Biochemist: The target is ribonuclease T1: MRISPLISRIGGSAALIAALFVGGATAPAHADVGSICHTDLPSQAHDTLDLIEAGGPFPYPQDGSTFHNREGLLPPQDTGYYKEYTVETPGSPDRGARRIVTGDSHQEDYYTADHYASFDLVDYGC

The starting minibinder is: DDDYDDDEANNPILYMLRQMRIFLVKMLLKLKKAGDSEENKKRYKILKKIFMFLLKMRPKIKAAQ

Predicted structure:
């Protein structure tokens, strides 16, 4: 396969990036959904992700409740698809503005540091 | 509504109970990662009972306000 390194890139992630995407393989662009490498998350976000994987218990009574996506910043989904979890802000007397929102798919985790005004999809492949 | 934080931040008792729950959750996670010795299982059960007690106190304190 020395002749087809470009074919593996086209075949593996045929995308419409730069108008060259072959549709259907990549998530459509959605307003304000960015990307963050999981290693760039604050340590408190990793603590939250560890608790989610362990199934709790969670320190905030709001943790694990439905996130309704009322502003539509995340892809549209049925009620109950998204759950919200607190990410500690060191030194904050209140719950702060940091959250993880989980989707129902494998490794579908969104991080917000601004109280749901914008989201980054957590990238586990970096 | 989903983000209602201020009742715990403005109540010194609820705030302290929350800090204790956060500490206990970190300890519970460490015990779960440390393995299944009989001593660790006993510690986990005790700390979990304390956590559940603190969680049950939250609505009682809110109702007394």
């Amino acid at each position: 396969m020395r002749i087809s390194p470009l074919i593996s890139r086209i075949g593996g992630s045929a995308a419409l990036i730069a108008a060259l995407f072959v549709g259907g393989a990549t998530a459509p662009a959605h307003a304000d959904v960015g990307s963050i490498c999981h290693t760039d998350l604050p340590s408190q976000a990793h603590d939250t992700l560890d608790l989610i994987e362990a199934g709790g218990p969670f320190p905030y009574p709001q943790d694990g409740s439905t996130f309704h996506n009322r502003e539509g910043l995340l892809p549209p989904q049925d009620t109950g698809y998204y759950k919200e979890y607190t990410v500690e802000t060191p030194g904050s007397p209140d719950r702060g503005a940091r959250r993880i929102v989980t989707g129902d798919s494998h490794q579908e985790d969104y991080y917000t540091a601004d109280h749901y005004a914008s989201f980054d999809l957590v990238d586990y492949g970096c | 509504d989903d983000d209602y934080d201020d009742d715990e931040a403005n109540n010194p008792i609820l705030y302290m109970l929350r800090q204790m729950r956060i500490f206990l959750v970190k300890m519970l996670l460490k015990l779960k990662k440390a393995g299944d010795s009989e001593e660790n299982k006993k510690r986990y059960k005790i700390l979990k009972k304390i956590f559940m007690f603190l969680l049950k106190m939250r609505p009682k304190i809110k109702a007394a306000q």

All structures and binding outcomes here are computed predictions, not laboratory measurements. What does changing binder aspartate 5 to serine do?

Structural biologist: Asp5, in the opening loop, only grazes target Gln62, Asp94 and Arg95. The edit is predicted to diminish binding. Serine holds no lasting contact, although neighboring binder residues gain some, so the cause is unclear. The starting design remains the incumbent, our best so far.

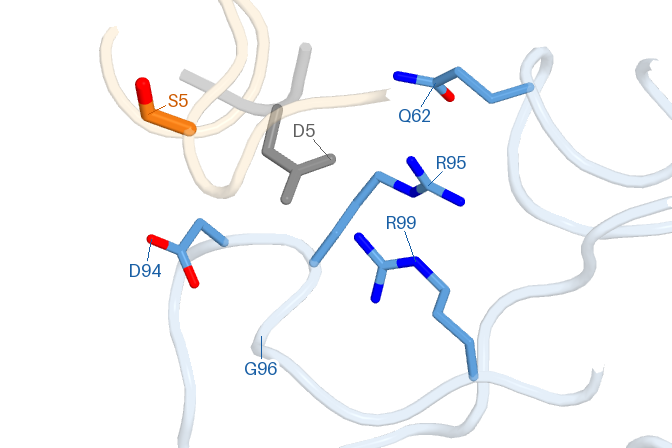
Binder aspartate 5 (gray) to serine (orange), with target residues including Gln62, Asp94 and Arg95 in blue. Throughout, dashed lines are the polar contacts of just the one model drawn; the text counts only contacts that most of the models share.

Biochemist: What about tyrosine 44 to serine?

Structural biologist: Tyr44, in the binder's third helix, brushes target Pro57. This mutant is predicted to boost binding and becomes the incumbent. Serine makes no persistent contact, but binder Asp5 gains a backbone hydrogen bond to target Gln62, and binder Leu29 meets target Asp47. Removing the ring may let the binder settle differently.

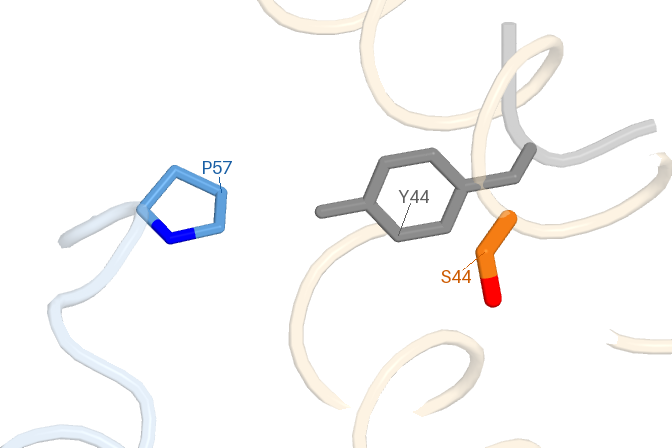
Tyrosine 44 to serine, with target Pro57.

Biochemist: And phenylalanine 51 to histidine, in the same helix?

Structural biologist: Phe51 rests against target Pro57, Phe58 and Pro59. Histidine is predicted to be very harmful. No reliable binding arrangement emerges, perhaps because a polar ring suits this hydrophobic patch poorly.

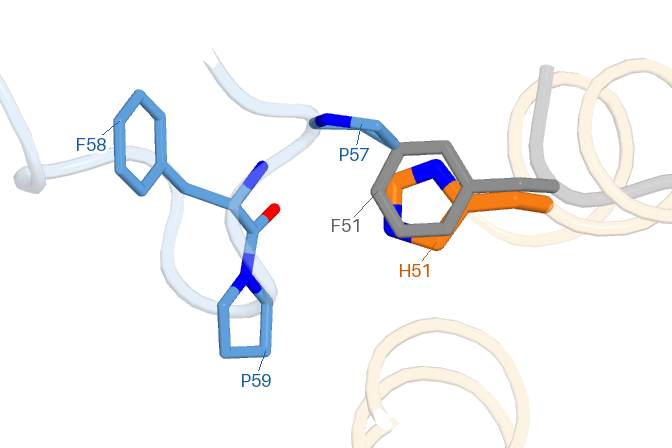
Phenylalanine 51 to histidine, with target Pro57, Phe58 and Pro59.

Biochemist: Suppose we combine aspartate 6 to leucine, lysine 32 to arginine and proline 59 to alanine?

Structural biologist: Asp6, in the first helix, touches target Asp94 and hydrogen-bonds to the target's Arg95 backbone. Lys32 skims target Asp50, Glu53 and Ala54, while binder Pro59 has no regular partner. Together the edits are predicted to be helpful, and all three join the incumbent. Leu6 lies against target Asp94, Arg32 against target Ala54, and the binder's opening loop gains backbone hydrogen bonds. Relieving repulsion between the aspartates is plausible, but no single edit can take credit.

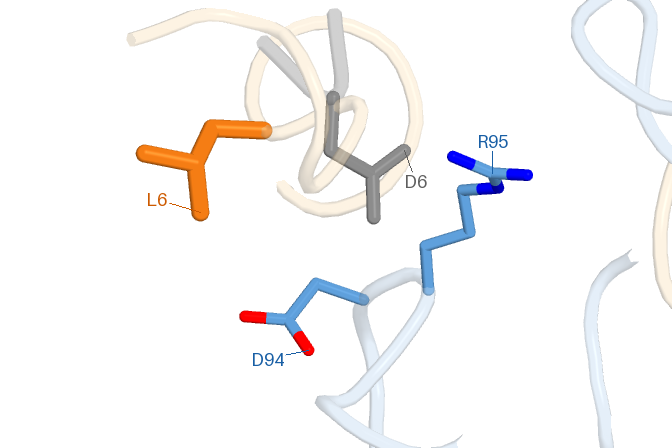
Aspartate 6 to leucine, with target Asp94 and Arg95.

Biochemist: How does tyrosine 15 to phenylalanine fare?

Structural biologist: Tyr15, in the second helix, leans on target Pro93. The edit is predicted to be harmless but no improvement, so tyrosine stays. Phenylalanine keeps that contact, suggesting the hydroxyl is dispensable.

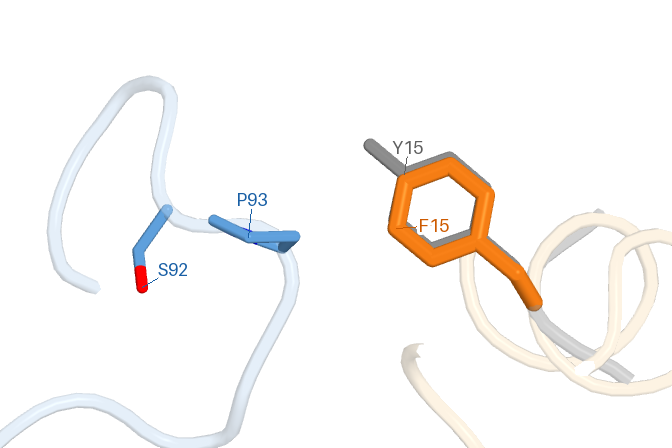
Tyrosine 15 to phenylalanine, with target Ser92 and Pro93.

Biochemist: Further along that helix, leucine 29 to histidine?

Structural biologist: Leu29 nestles against target Asp47, Asp50 and Leu51. This change is predicted to diminish binding sharply. Histidine hydrogen-bonds to Asp50 but loses the other two partners, and that bond probably cannot repay the lost nonpolar packing.

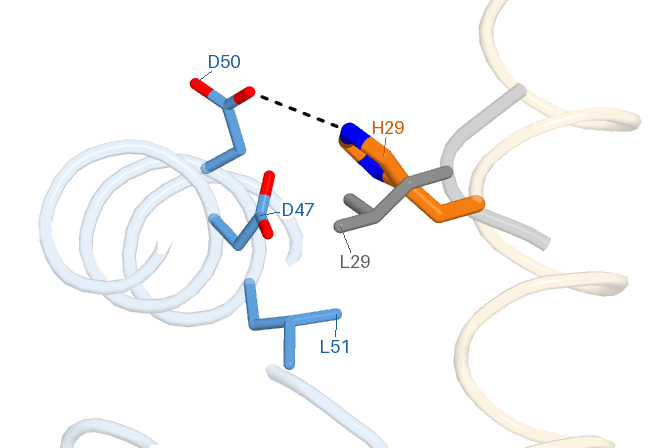
Leucine 29 to histidine, with target Asp47, Asp50 and Leu51.

Biochemist: And leucine 17 to isoleucine?

Structural biologist: Leu17, also in the second helix, has no sustained contact with the target. The mutant is predicted to be very harmful. Isoleucine makes none either, but binder Arg21 loses its packing against target Pro59, and binder Ile22 against target Tyr60. A side chain branching near the backbone may disturb the helix or its seating.

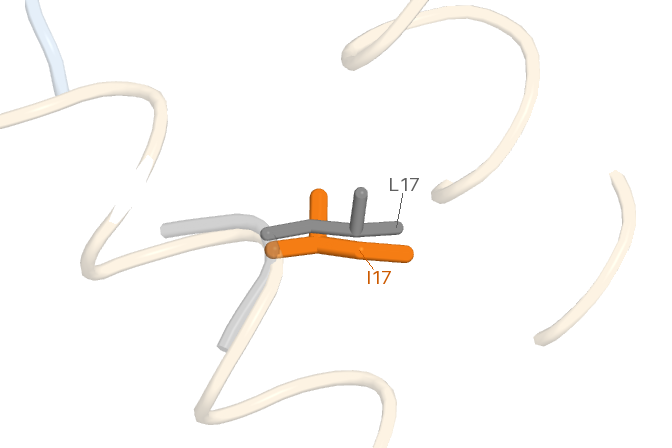
Leucine 17 to isoleucine, with no target residue near enough to draw.

Biochemist: What happens with aspartate 1 to glutamate, aspartate 3 to isoleucine and glutamate 8 to arginine?

Structural biologist: Binder Asp3 forms salt bridges and backbone hydrogen bonds with target Arg95 and Arg99, and hydrogen-bonds to target His115. Asp1 grazes that histidine, and Glu8 target Pro61. The combination is predicted to diminish binding greatly. The binder shifts, with Glu1 reaching target His68 and Arg70, Ile3 merely brushing target His115, and Arg8 skimming target Pro93 and Asp94. Losing the salt bridges may contribute.

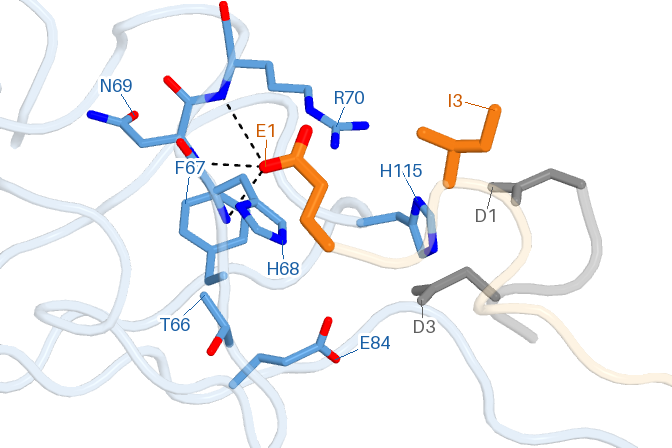
Aspartate 3 to isoleucine and aspartate 1 to glutamate, with the old binder overlaid on the new pose and target residues including His68, Arg70 and His115.

Biochemist: How about aspartate 3 to glutamate, arginine 18 to isoleucine and arginine 58 to glutamine?

Structural biologist: Asp3 holds those salt bridges. Binder Arg18 touches target Tyr60 and Asp94 and hydrogen-bonds to the target's Pro93 backbone, while binder Arg58 meets target Pro61. This set is predicted to be highly harmful. Glu3 loses the bridges, Ile18 keeps only Tyr60, and Gln58 hardly reaches Pro61. Several losses probably add up.

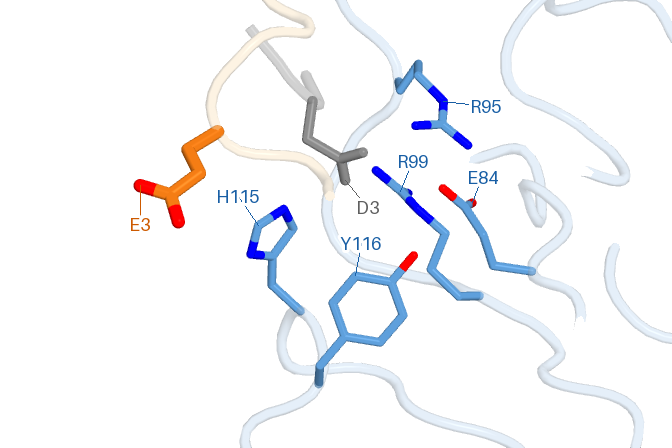
Aspartate 3 to glutamate, with target residues including Arg95, Arg99 and His115.

Biochemist: And aspartate 3 to phenylalanine alone?

Structural biologist: Replacing that partner of target Arg95, Arg99 and His115 is predicted to diminish binding. The ring settles against target Gly96, Ala97 and His115, but packing apparently cannot replace charge pairing with the arginines.

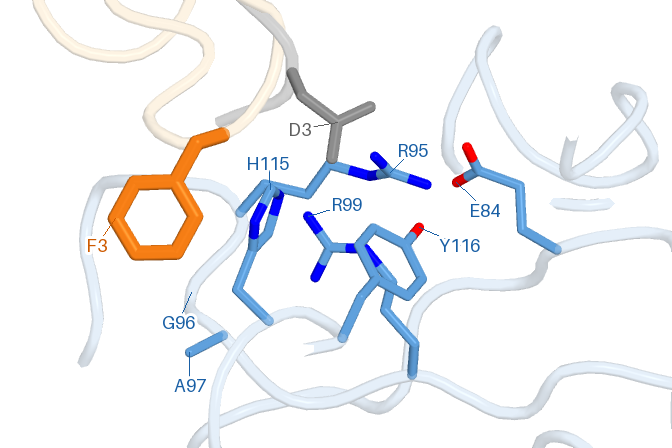
Aspartate 3 to phenylalanine, with target residues including Arg95, Gly96, Ala97, Arg99 and His115.

Biochemist: Next door, aspartate 2 to histidine?

Structural biologist: Asp2 lightly touches target Gln62. The edit is predicted to leave binding about the same, and it is not kept. Histidine's contact is equally faint, so this side chain probably contributes little.

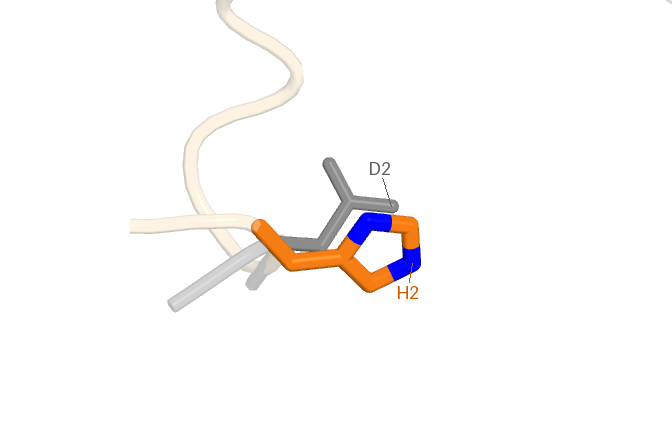
Aspartate 2 to histidine, with no target residue close enough to show.

Biochemist: What does tyrosine 4 to arginine do?

Structural biologist: Binder Tyr4 lies across target Asp94, Gly96, Ala97 and His115, and pairs its backbone with that of target Arg95. Arginine is predicted to be harmful. Only the backbone bond and the His115 contact survive, suggesting that a flat ring covers this surface better.

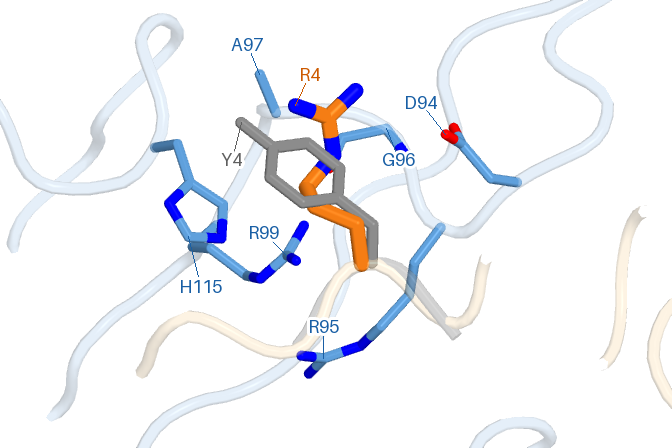
Tyrosine 4 to arginine, with target residues including Arg95, Gly96, Ala97 and His115.

Biochemist: Then tyrosine 4 to glutamate, glutamate 8 to lysine and arginine 32 to tyrosine?

Structural biologist: Tyr4 covers that same surface, Glu8 grazes target Pro61, and Arg32 touches target Ala54. These edits are predicted to diminish binding severely. Glu4 disengages, Lys8 brushes target Pro93, and Tyr32 retains Ala54. Binder Asp3 also loses its bonds to target Arg95, so a loosened opening loop may be responsible.

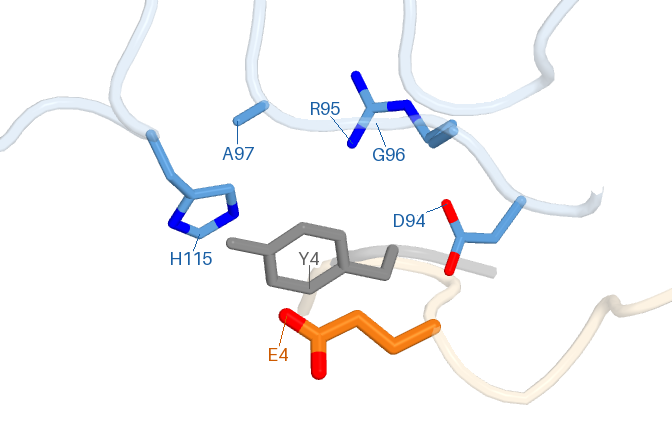
Tyrosine 4 to glutamate, with target Asp94 through Ala97 and His115.

Biochemist: What of tyrosine 15 to phenylalanine, arginine 18 to glutamate and arginine 58 to glutamate?

Structural biologist: Tyr15 contacts target Pro93, Arg18 target Tyr60, Pro93 and Asp94, and Arg58 target Pro61. The mutant is predicted to be very harmful, and it cannot be placed with confidence. Since phenylalanine alone is tolerated, the charge reversals are the likelier cause, perhaps through repulsion from target Asp94.

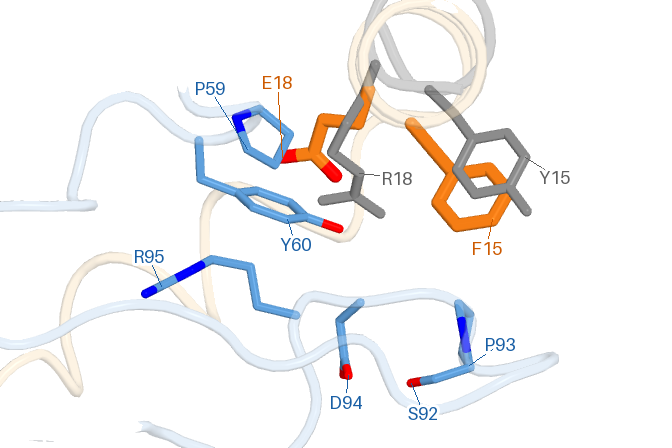
Arginine 18 to glutamate and tyrosine 15 to phenylalanine, with target residues including Tyr60, Pro93 and Asp94.

Biochemist: And aspartate 3 to glutamate, arginine 21 to methionine and leucine 29 to arginine?

Structural biologist: Asp3 bridges the target's two arginines, Arg21 hydrogen-bonds to the target's Pro59 backbone, and Leu29 sits against the target helix around Leu51. Changing all three is predicted to diminish binding drastically. No dependable complex results, so lost polar bonds and lost hydrophobic packing are only candidate explanations.

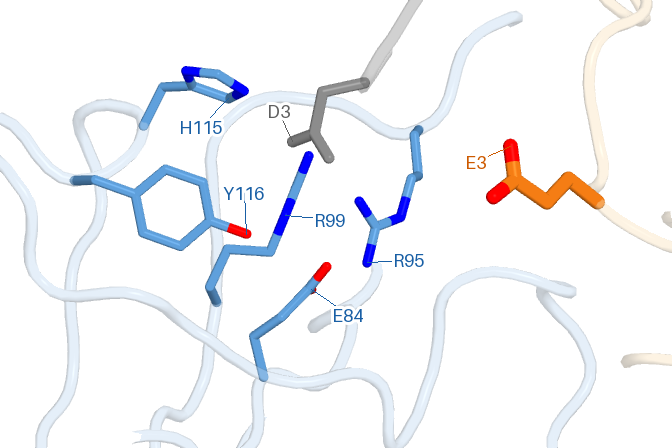
Aspartate 3 to glutamate, with the mutant overlaid on the earlier pose and target residues including Arg95 and Arg99.

Biochemist: How does tyrosine 4 to aspartate fare?

Structural biologist: Removing the ring from target Asp94, Gly96, Ala97 and His115 is predicted to be harmful. Aspartate makes only glancing contacts, and binder Asp3 loses its salt bridge to target Arg95. The tyrosine may help position its neighbor.

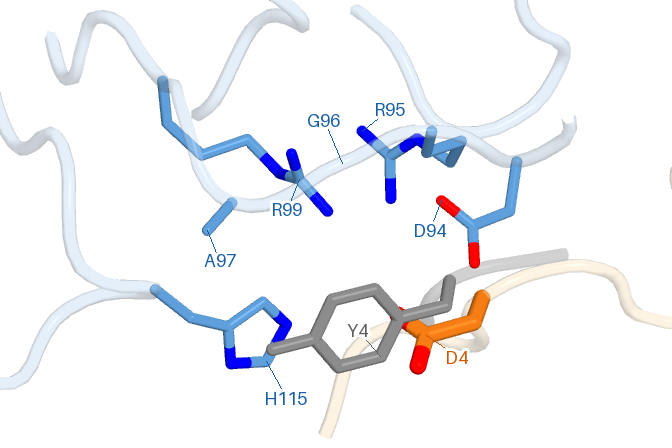
Tyrosine 4 to aspartate, with target Asp94 through Ala97, Arg99 and His115.

Biochemist: And leucine 29 to glutamate?

Structural biologist: Leu29 contacts target Asp47, Asp50 and Leu51. Glutamate is predicted to diminish binding greatly. The binder finds no convincing placement, plausibly because a negative charge would face two aspartates and a hydrophobic leucine.

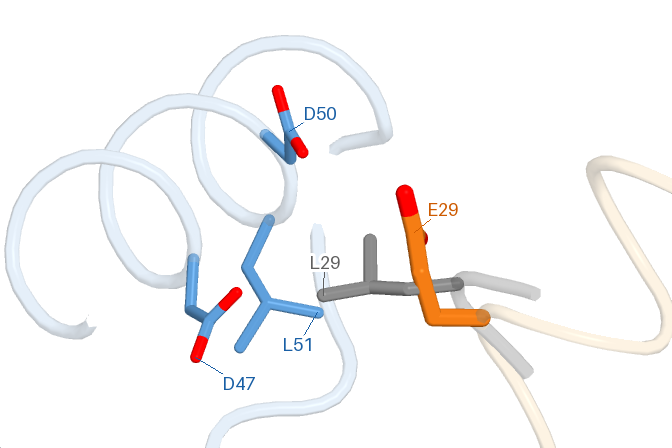
Leucine 29 to glutamate, with target Asp47, Asp50 and Leu51.

Biochemist: What about alanine 9 to histidine, leucine 29 to isoleucine and arginine 32 to tyrosine?

Structural biologist: Ala9, in the first helix, fits against target Pro93 and Asp94, Leu29 against its same three partners, and Arg32 against target Ala54. The trio is predicted to be highly harmful. Ile29 and Tyr32 keep those contacts, but His9 loses Asp94, and binder Asp3 loses its backbone hydrogen bonds. Bulk at position 9 might displace the opening loop, though no mutant isolates that edit.

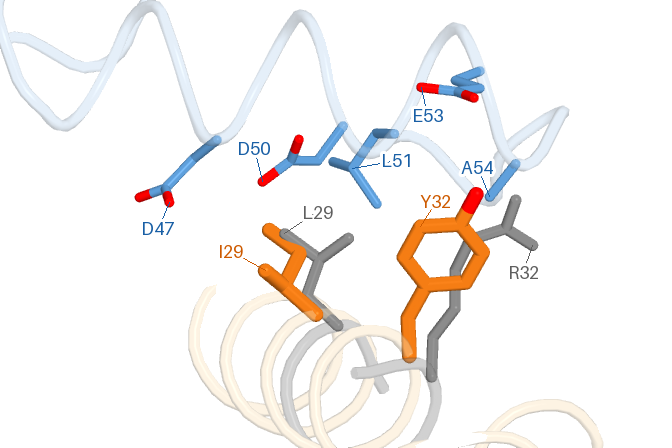
Leucine 29 to isoleucine and arginine 32 to tyrosine, with target residues including Asp50, Leu51 and Ala54.

Biochemist: Which design comes out best overall?

Structural biologist: The incumbent carrying aspartate 6 to leucine, lysine 32 to arginine, tyrosine 44 to serine and proline 59 to alanine. Together these edits are predicted to boost binding greatly over the start, with a confidently modelled interface. Its sequence is: DDDYDLDEANNPILYMLRQMRIFLVKMLLKLRKAGDSEENKKRSKILKKIFMFLLKMRAKIKAAQ

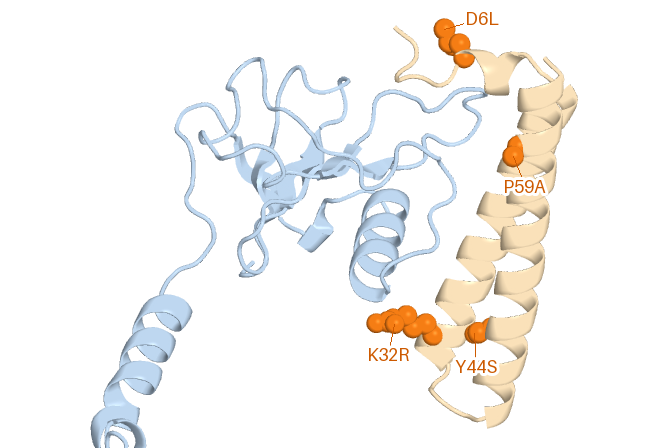
The whole final complex, with the target pale blue, the binder pale orange and side chains that differ from the start as orange spheres.

Biochemist: So what does this target want from a binder?

Structural biologist: The predictions favor a hydrophobic face, with binder Phe51 on target Pro57 through Pro59 and binder Leu29 by target Leu51. Binder Ile22, Val25 and Leu28 complete that face, though no mutant tests them. In the opening loop, the predictions favor aspartate at 3 to pair with target Arg95 and Arg99, and tyrosine at 4 over target Gly96 and Ala97. Either tyrosine or phenylalanine serves at binder position 15.

Less certainly, because the evidence comes from combined edits, they favor an uncharged residue at binder position 6, a small one at 9, and arginines at 18, 21 and 58. They disfavor polar or charged residues at 29, histidine at 51, charged residues at 4, and isoleucine at 17, even though that position has no lasting contact with the target.